User: A target tryptophan sits amid a cluster of antibody side chains at this site. The target is leucyl/phenylalanyl-tRNA--protein transferase from Flavobacterium johnsoniae, and the binder is an Fv with heavy (HC) and light (LC) chains, each numbered sequentially.

Target: MYYLFKDLFFPPVSEADEEGVLAIGGDLDPERLKLAYKSGIFPWFNEGEPILWWAPDPRMVLFFDELVISKSMRKILNKKIFKVTYNKNFKEVISNCQQIKREGQNGTWISNEMIEAYCELHKQGIAKSVEVWQDEVLVGGLYGIDLGHVFCGESMFSKVSNASKTAFIALALYLKKENYKLLDCQVYNSHLESLGCREIDREEFMSILKSK

Starting Fv: VH: DVQLQESGPSLVKPSQTLSLTCSVTGDRSTSGYRSWIRKFPGNRLEYMGYVFRRIFIFYNPSLKSRISITRDTSKNQYYLDLNSVTTEDTATYYCANLYRGYWGQGTLVTVSA VL: DIVLTQSPATLSVTPGNSVSLSCRASQSIDSNPHWYQQKSHESPRLLIKFESKRVSGIPSRFSGSGSGTDFTLSINSVETEDFGMYFCQQDGTEPPTFGGGTKLEIK

Predicted starting complex, target first:
């Protein structure tokens, strides 16, 4: 495990441990965050704990031709009860992702410091959001980091059933239309697996990330 | 191909702590959710909780004050501790990755005086 | 917690015939259910994920369907190796929960 200081530096992703932890410390400065995402690295740590930097192997991704819209989800989309917008309220989206509690889970990994840092990336046009509305109420959404050929999904929330899936599907279809290489989902999640996401070798992910 | 195997005592006295070990082998054995599930007499299954990497620990709220799940990645093992057991905790205990469908063989633990 | 109610509790069938096993959720569930088979003295075996996706290596006679709160596992032309317990399971809402099971037995 690598200890980070002031310098904008990350070790090679091959130095990550068996759980995917690459480094500890540093800061959430926008320049460090940009370097991290461009290098296949992301911060993930609970509030009050040291910053952990991750490069997991395997990496969870969506290849857009593998997107799965189930029969039940297609019925929901056909009802047209959700409205989707982009970048309309980034701060509200990330704040909702912070506030989501799963009963039985420890802490939250989205601190106020994290929100401030990612809001600054949003001002720079790098962090992006998807909003899902029902009856003009924000009921779901997601945010992530847009690298131009790869979109790194960070977190999503759902206040009503299927709102986060709606956000994800809308984003995936948009990214496919814009010829993105893949959507980075970072670590395994069965919710995302049901949408067609799968795990690939970190080496394959890094090859795609660097291919621009 | 991931393999999981439970080990520990088959008999525990009431009010004691039930402690079990899950040994994991195979490719990507540290990836995913390290879970415990139990099956009561009468075939009722209960999801007990998980650890996910260094970030998430989840405990079923019905067990939250009594359960602890920990890991030792250097040994590729993870552990269940269930405190203050009663006869109602008699069950077959499985370590599992429920989301990927990998299960151990199960170990019967009887709680009896 | 989401309650999964399986019916019937026991289903007797002659090999070669087809059966359907029911799972009803107490509320609508996303990306679910999953279906497991458990034979005597064995661990559960995952058959179907995400209501209808057959797991690699599972025979094509197994299929899943349904939506909302009502889900079905179908077994076409039951073979002698298919007898045992079948559970549905949801993981769309924590905690994950299981149905009470259906015992498939020889008629």
């Amino acid at each position: 495990m690598y200890y980070l200081f002031k310098d904008l530096f990350f070790p090679p992703v091959s130095e990550a441990d068996e759980e995917g932890v690459l480094a500890i410390g540093g800061d959430l400065d926008p320049e460090r965050l940009k370097l991290a995402y461009k290098s296949g690295i992301f911060p993930w740590f609970n509030e009050g704990e040291p910053i952990l930097w991750w490069a997991p192997d395997p990496r969870m991704v969506l290849f857009f031709d593998e997107l799965v819209i189930s029969k039940s989800m297609r019925k929901i989309l056909n009802k047209k009860i959700f409205k989707v917008t982009y970048n309309k309220n980034f701060k509200e989206v990330i704040s909702n992702c912070q506030q989501i509690k799963r009963e039985g889970q420890n802490g939250t990994w989205i601190s106020n410091e994290m929100i401030e840092a990612y809001c600054e990336l949003h001002k720079q046009g790098i962090a992006k959001s998807v909003e899902v509305w029902q009856d003009e109420v924000l009921v779901g959404g997601l945010y992530g980091i847009d690298l131009g050929h790869v979109f790194c999904g960070e977190s999503m929330f759902s206040k009503v059933s299927n709102a986060s899936k709606t956000a994800f599907i809308a984003l995936a279809l948009y990214l496919k239309k814009e010829n993105y290489k893949l959507l980075d989902c970072q670590v395994y999640n069965s919710h995302l697996e049901s949408l067609g996401c799968r795990e690939i070798d970190r080496e394959e992910f890094m090859s795609i990330l660097k291919s621009k | 191909d991931v393999q999981l195997q439970e080990s520990g005592p088959s008999l525990v006295k009431p009010s004691q702590t039930l402690s079990l070990t899950c040994s994991v082998t195979g490719d990507r054995s540290t990836s995913g959710y390290r879970s415990w599930i139990r099956k009561f007499p009468g075939n009722r299954l209960e999801y007990m909780g998980y650890v996910f990497r260094r970030i998430f620990i989840f405990y079923n709220p019905s067990l939250k004050s009594r359960i602890s799940i920990t890991r030792d990645t250097s040994k590729n093992q993870y552990y269940l501790d269930l405190n203050s057991v009663t006869t109602e905790d008699t069950a077959t205990y499985y370590c599992a990755n429920l989301y990927r469908g990998y299960w151990g063989q199960g170990t019967l633990v009887t709680v009896s005086a | 917690d989401i309650v999964l109610t399986q019916s019937p509790a026991t289903l007797s069938v002659t090999p070669g015939n087809s059966v359907s096993l029911s799972c009803r959720a107490s509320q609508s569930i996303d990306s679910n259910p999953h279906w497991y088979q458990q034979k005597s003295h064995e661990s559960p075996r995952l058959l179907i994920k995400f209501e209808s996706k057959r797991v690699s290596g599972i025979p094509s006679r197994f299929s899943g369907s349904g939506s909302g709160t009502d889900f079905t596992l179908s077994i076409n032309s039951v073979e002698t190796e298919d007898f045992g317990m079948y559970f549905c399971q949801q993981d769309g809402t924590e905690p994950p929960t299981f149905g009470g099971g259906t015992k498939l037995e020889i008629k």

What surrounds that tryptophan?

Reply: Target W44 meets HC F52, R53, I55 and F56 of CDR-H2. CDR-H3 lies against target Y188, and the LC reaches target K165 and E193. All structures and binding outcomes here are predictions, with no measurements behind them. Each mutant is compared with the baseline, the best design so far.

User: HC Y59 in CDR-H2 grazes target G104, and LC F50 in CDR-L2 rests on target E193 and S194. Would HC Y59K with LC F50Q leave binding unaffected?

Reply: No, predicted binding drops sharply. The mutant has no reliable placement on the target. Both changes remove an aromatic ring, but their effects cannot be separated.

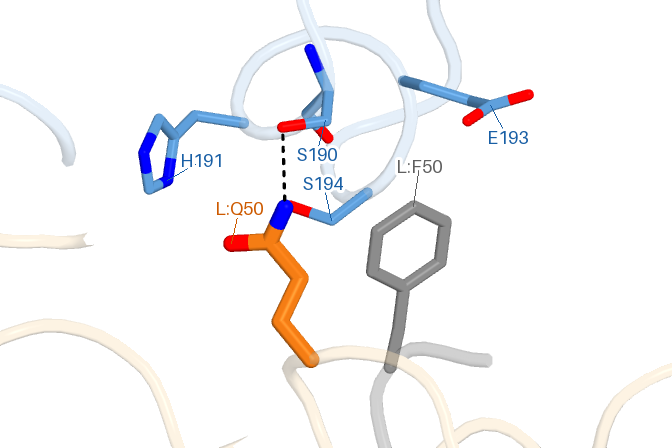
LC F50Q near target S190, H191, E193 and S194, with the old side chain gray, the new one orange and target residues blue. Throughout, dashed lines are the polar contacts of just the one model drawn; the text goes by what most predictions agree on, which may be fewer bonds.

User: HC S31 in CDR-H1 brushes target P58 and E199, and HC R54 in CDR-H2 lies on target L52 and W54. Does a mutant with HC S31N, R54D and Y59S bind more tightly?

Reply: No, far less tightly in the prediction, and its position is uncertain. Aspartate may be unwelcome near target E19, though any of the changes could be responsible.

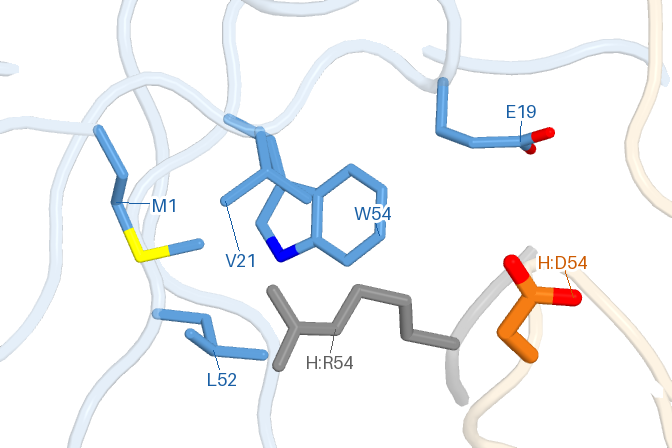
HC R54D beside target E19, V21, L52 and W54.

User: Does LC F50G alone, removing the ring from target E193 and S194, improve or worsen binding?

Reply: It worsens predicted binding. Glycine makes no lasting contact, and HC F58 loses target Q105. The ring probably supplies useful coverage of this target helix.

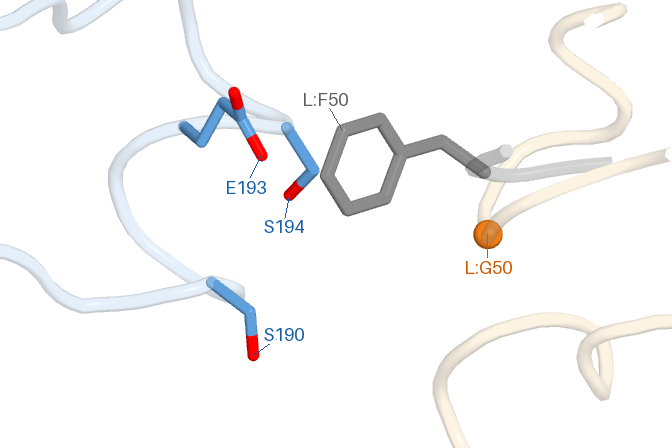
LC F50G near target S190, E193 and S194.

User: HC R100 in CDR-H3 leans on target Y188 and forms a salt bridge with target E199. Is HC R100T favourable?

Reply: It is predicted to be about neutral, so the baseline stays. Threonine loses those contacts, the HC R28 salt bridge to target D201 disappears, and so does the HC Y99 backbone hydrogen bond to target Y188. The contacts do not explain why this costs so little.

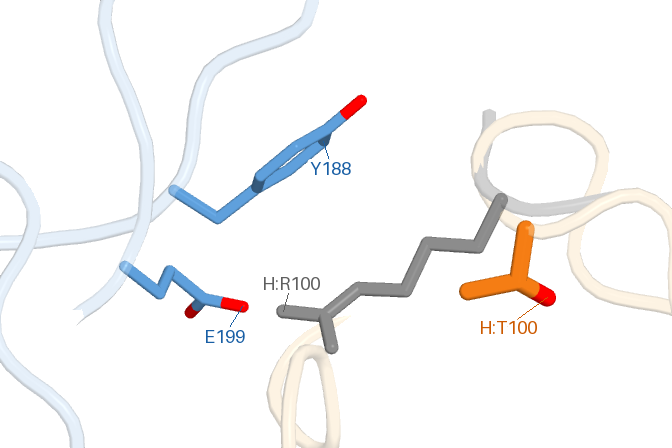
HC R100T beside target Y188 and E199.

User: LC D30 in CDR-L1 hydrogen-bonds to the backbone of target N162, and LC E51 in CDR-L2 skims target S72. Is binding unaffected by LC D30Y with E51F?

Reply: No, predicted binding falls steeply, with no dependable docking. Replacing both acids with bulky rings may suit the polar surface around target K165 poorly.

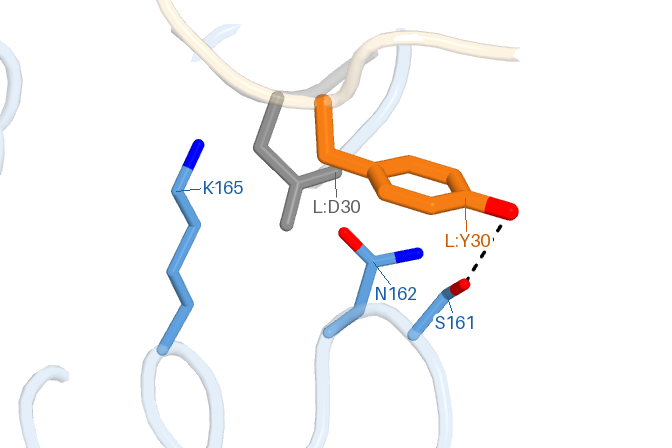
LC D30Y near target S161, N162 and K165.

User: LC S31 in CDR-L1 hydrogen-bonds to target K165. Does LC S31T, with F50L at target E193 and S194, bind more tightly?

Reply: No, less tightly, as modelled. Threonine loses the bond and only grazes target H191, while leucine keeps target E193 but not S194. HC contacts shift too. Either local loss could matter.

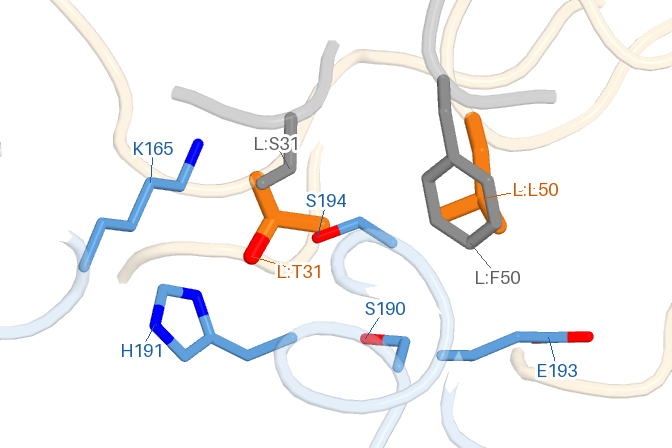
LC F50L and S31T near target K165, H191, E193 and S194.

User: HC F58 in CDR-H2 covers target E103, G104 and Q105. Does HC F58R improve or worsen binding?

Reply: It greatly worsens predicted binding, leaving no trustworthy arrangement of the complex. Although target E103 offers an opposite charge, this loop probably prefers a flat ring to a flexible cation.

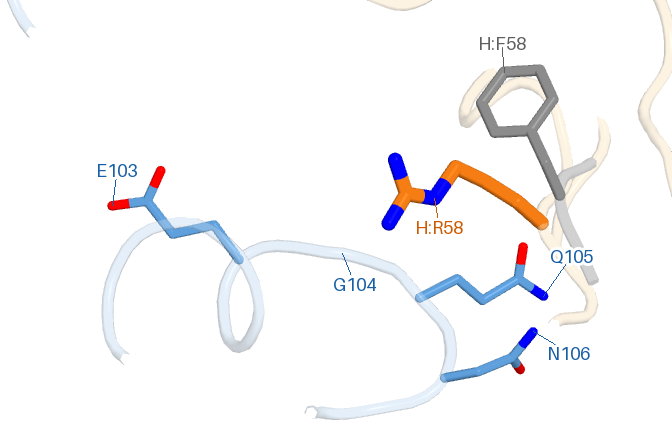
HC F58R beside target E103, G104, Q105 and N106.

User: HC R53 hydrogen-bonds to the backbone of target E19 and touches target W44, W54 and V187. Is HC R53Y favourable?

Reply: Yes, it is predicted to be favourable and becomes the baseline. Tyrosine gives up the hydrogen bond but contacts all those residues, while HC F56 trades target W44 for Q105. An uncharged side chain likely suits this largely hydrophobic patch better.

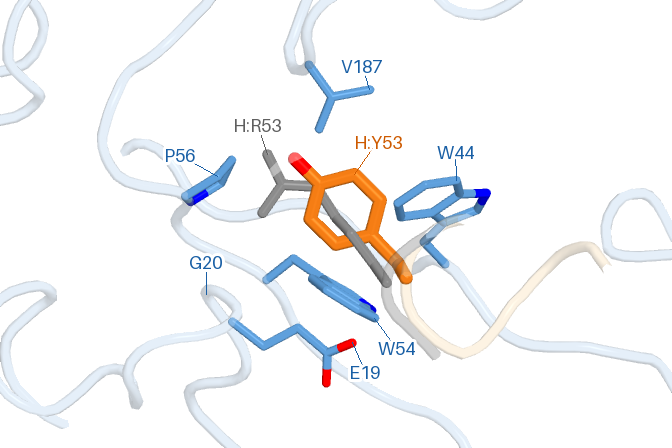
HC R53Y among target E19, W44, W54 and V187.

User: LC F50 now spans target S190, E193 and S194. Would LC F50K leave binding unaffected?

Reply: No, predicted binding drops. Lysine only brushes target S190 and H191 and does not pair with E193. A new salt bridge from LC E51 to target K165 apparently cannot replace the ring's packing.

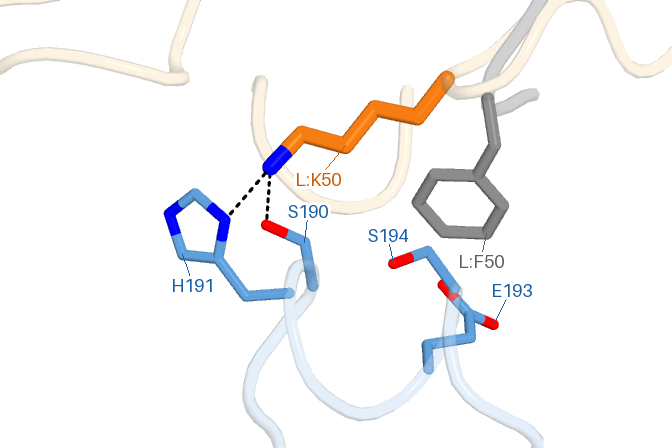
LC F50K near target S190, H191, E193 and S194.

User: HC T30 in CDR-H1 now has no stable contact, and HC Y53 touches target E19, W44, W54 and V187. Does HC T30S with Y53L bind more tightly?

Reply: No, about as tightly in the prediction, so the baseline stays. Serine grazes target E18 and E19, and leucine retains only target W44 and W54. Hydrophobic contact with the tryptophans may be what counts most.

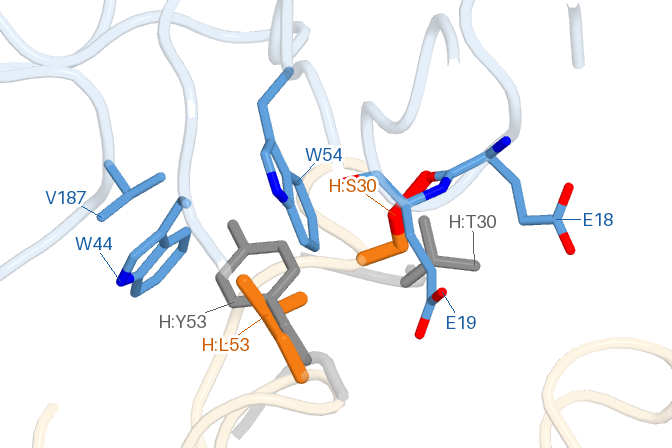
HC Y53L and T30S near target E18, E19, W44 and W54.

User: HC R54 now forms salt bridges with target D17 and E19 while lying on L52 and W54. Does HC R54H, with LC F50L at the target helix, improve or worsen binding?

Reply: It worsens predicted binding greatly. Histidine keeps the packing but loses the salt bridges, and leucine holds only target S190. Histidine is shorter than arginine and mostly uncharged, which plausibly adds to the cost of losing the LC ring.

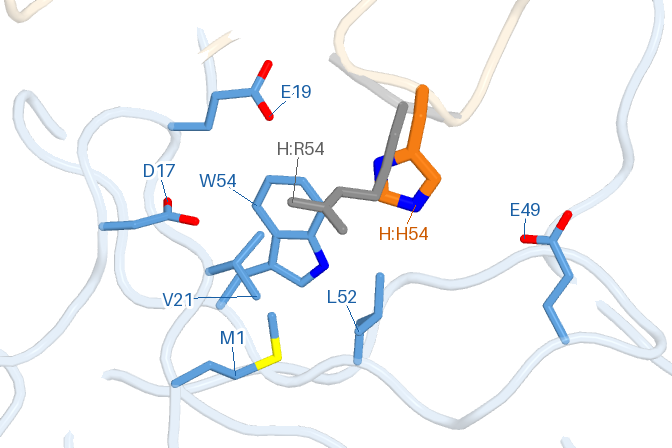
HC R54H beside target D17, E19, L52 and W54.

User: Framework residue LC K49 forms a salt bridge with target E193. Is LC K49R favourable?

Reply: It looks neutral in the prediction and is not kept. Arginine preserves the bridge and adds a hydrogen bond to target Y188. Other contacts come and go, including a lost bond from HC Y50 to target Q105. Either cation seems to serve.

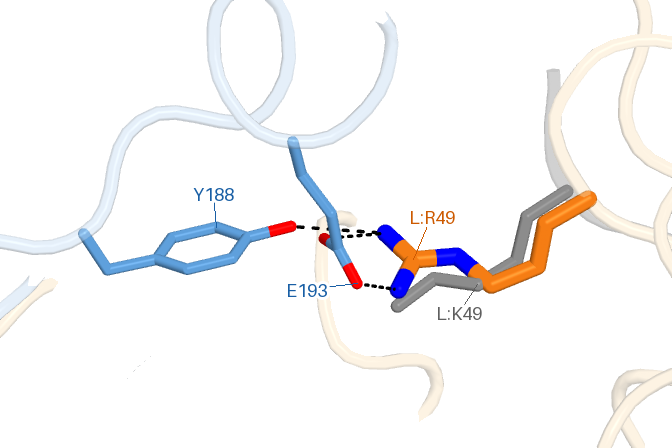
LC K49R beside target Y188 and E193.

User: HC Y53 sits against the target tryptophans, and HC I57 in CDR-H2 hydrogen-bonds through its backbone to target N106. HC Y99 in CDR-H3 does likewise to target Y188 and touches S190. Is binding unaffected by HC Y53R, I57H and Y99F?

Reply: No, predicted binding drops. Arginine regains its bond to the target E19 backbone but misses V187. Histidine adds contact with target N106, and phenylalanine keeps tyrosine's contacts. Undoing HC R53Y is a likely cause, though it is not isolated here.

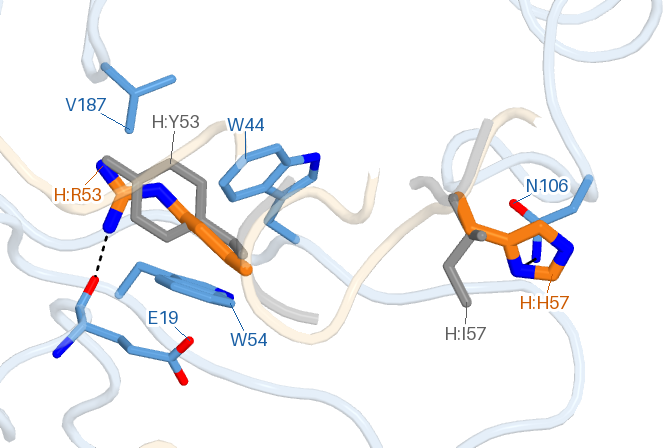
HC Y53R and I57H near target E19, W44, W54 and N106.

User: Does HC Y99I alone, at target Y188 and S190, bind more tightly?

Reply: No, it is predicted to bind less tightly. Isoleucine touches target Y188 but loses the backbone hydrogen bond and the S190 contact. Its branching near the backbone may disturb the loop's fit.

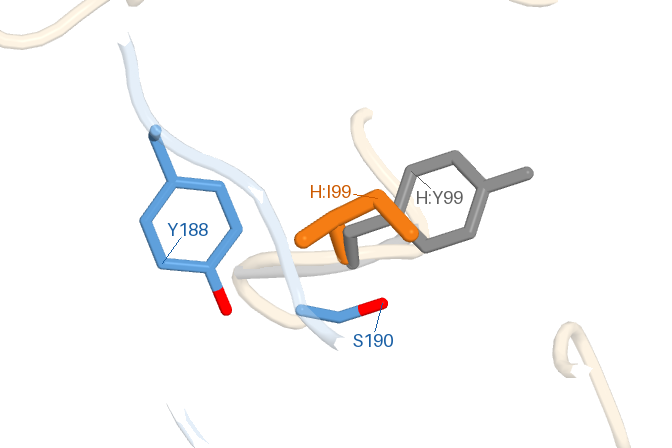
HC Y99I beside target Y188 and S190.

User: LC K53 in CDR-L2 just reaches target E193. Does LC K53R, with HC Y99S at target Y188 and S190, improve or worsen binding?

Reply: It improves predicted binding, and both changes enter the baseline. Serine keeps the backbone bond to target Y188 but loses S190. Arginine hydrogen-bonds to the backbone of target E193 and S194. Its guanidinium group is well suited to backbone carbonyls, though neither change can take sole credit.

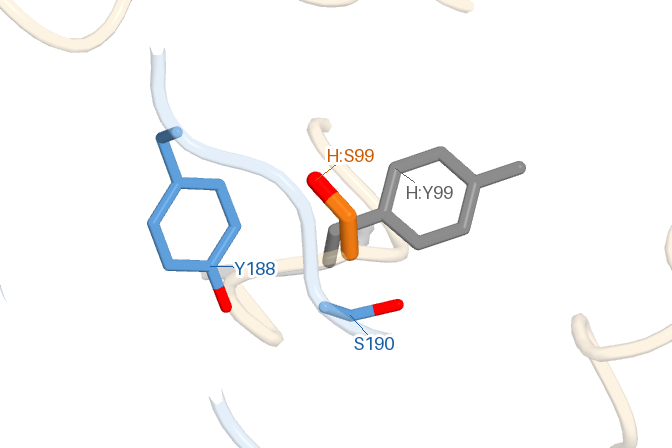
HC Y99S beside target Y188 and S190.

User: HC F56 contacts target Q105 and W109, HC S99 bonds to target Y188, and LC G92 in CDR-L3 has no regular partner. Is HC F56N and S99H with LC G92E favourable?

Reply: Yes, favourable as modelled, and all three join the baseline. Asparagine only skims target W44 and N106. Histidine keeps the backbone bond and rests against target Y188 and S190, while glutamate forms a salt bridge with target K165. Together these gains may outweigh the lost phenylalanine packing.

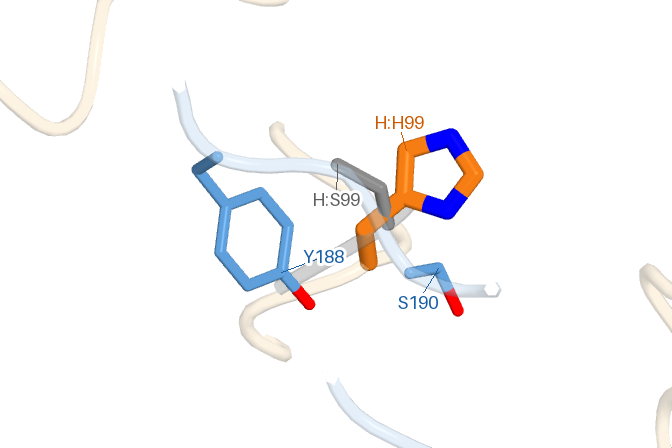
HC S99H beside target Y188 and S190.

User: HC H99 holds those Y188 and S190 contacts, and LC E94 in CDR-L3 grazes target Q105. Would HC H99M with LC E94T leave binding unaffected?

Reply: No, predicted binding drops sharply. Methionine keeps the backbone bond and target S190 but stops packing against Y188, and threonine makes no lasting contact. Salt bridges from HC R34 to target E19 and from LC D30 to target K165 also vanish. These wider losses may matter, but cannot be assigned to either change.

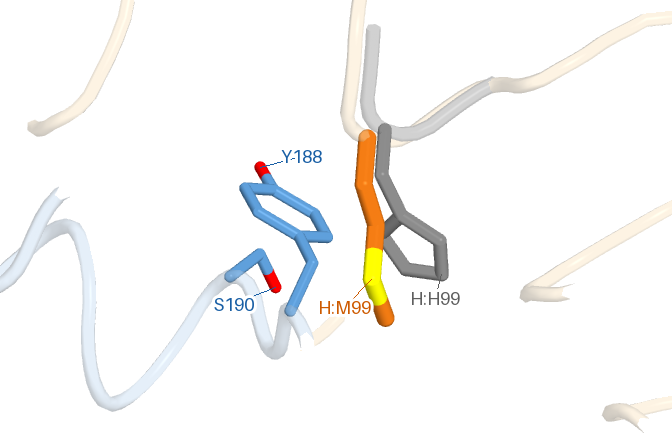
HC H99M beside target Y188 and S190.

User: Which design is best overall?

Reply: The one carrying HC R53Y, F56N and Y99H with LC K53R and G92E. It is predicted to bind far better than the start, with a confidently modelled interface.

Final Fv: VH: DVQLQESGPSLVKPSQTLSLTCSVTGDRSTSGYRSWIRKFPGNRLEYMGYVFYRINIFYNPSLKSRISITRDTSKNQYYLDLNSVTTEDTATYYCANLHRGYWGQGTLVTVSA VL: DIVLTQSPATLSVTPGNSVSLSCRASQSIDSNPHWYQQKSHESPRLLIKFESRRVSGIPSRFSGSGSGTDFTLSINSVETEDFGMYFCQQDETEPPTFGGGTKLEIK

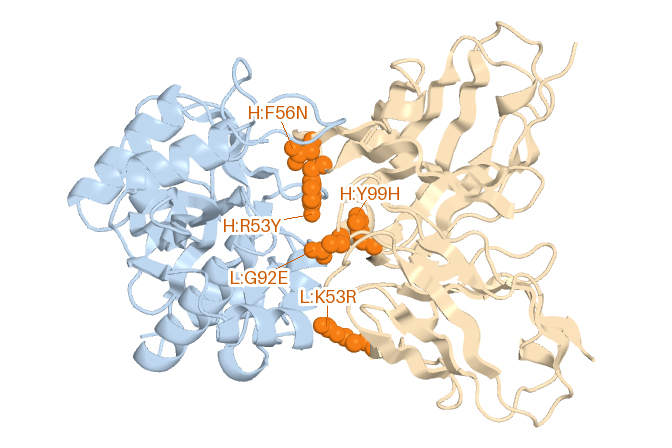
The final complex, with the target pale blue, the binder pale orange and side chains that differ from the start as orange spheres.

User: What does this target want from a binder?

Reply: The predictions favor hydrophobic coverage of target W44, W54 and V187 by HC F52, Y53 and I55, with tyrosine or perhaps leucine preferable to arginine at HC 53. They favor phenylalanine at HC 58 against the target G104 loop, beside backbone bonds from HC I57 to target N106, and phenylalanine at LC 50 against target E193 and S194.

Around these sit complementary charges: HC R54 for target D17 and E19, a cation at LC 49 for target E193, and LC D30 and E92 for target K165. LC R53 bonds to the target backbone at E193 and S194. At HC 99, histidine or serine with a backbone bond to target Y188 features in the improved designs, although that bond alone is no guarantee. The HC R100 salt bridge appears dispensable.

The predictions argue against glycine or lysine at LC 50, arginine at HC 58 and isoleucine at HC 99. Replacing HC R54 or LC D30, or putting leucine or glutamine at LC 50, also looks risky, though that evidence comes only from combined changes.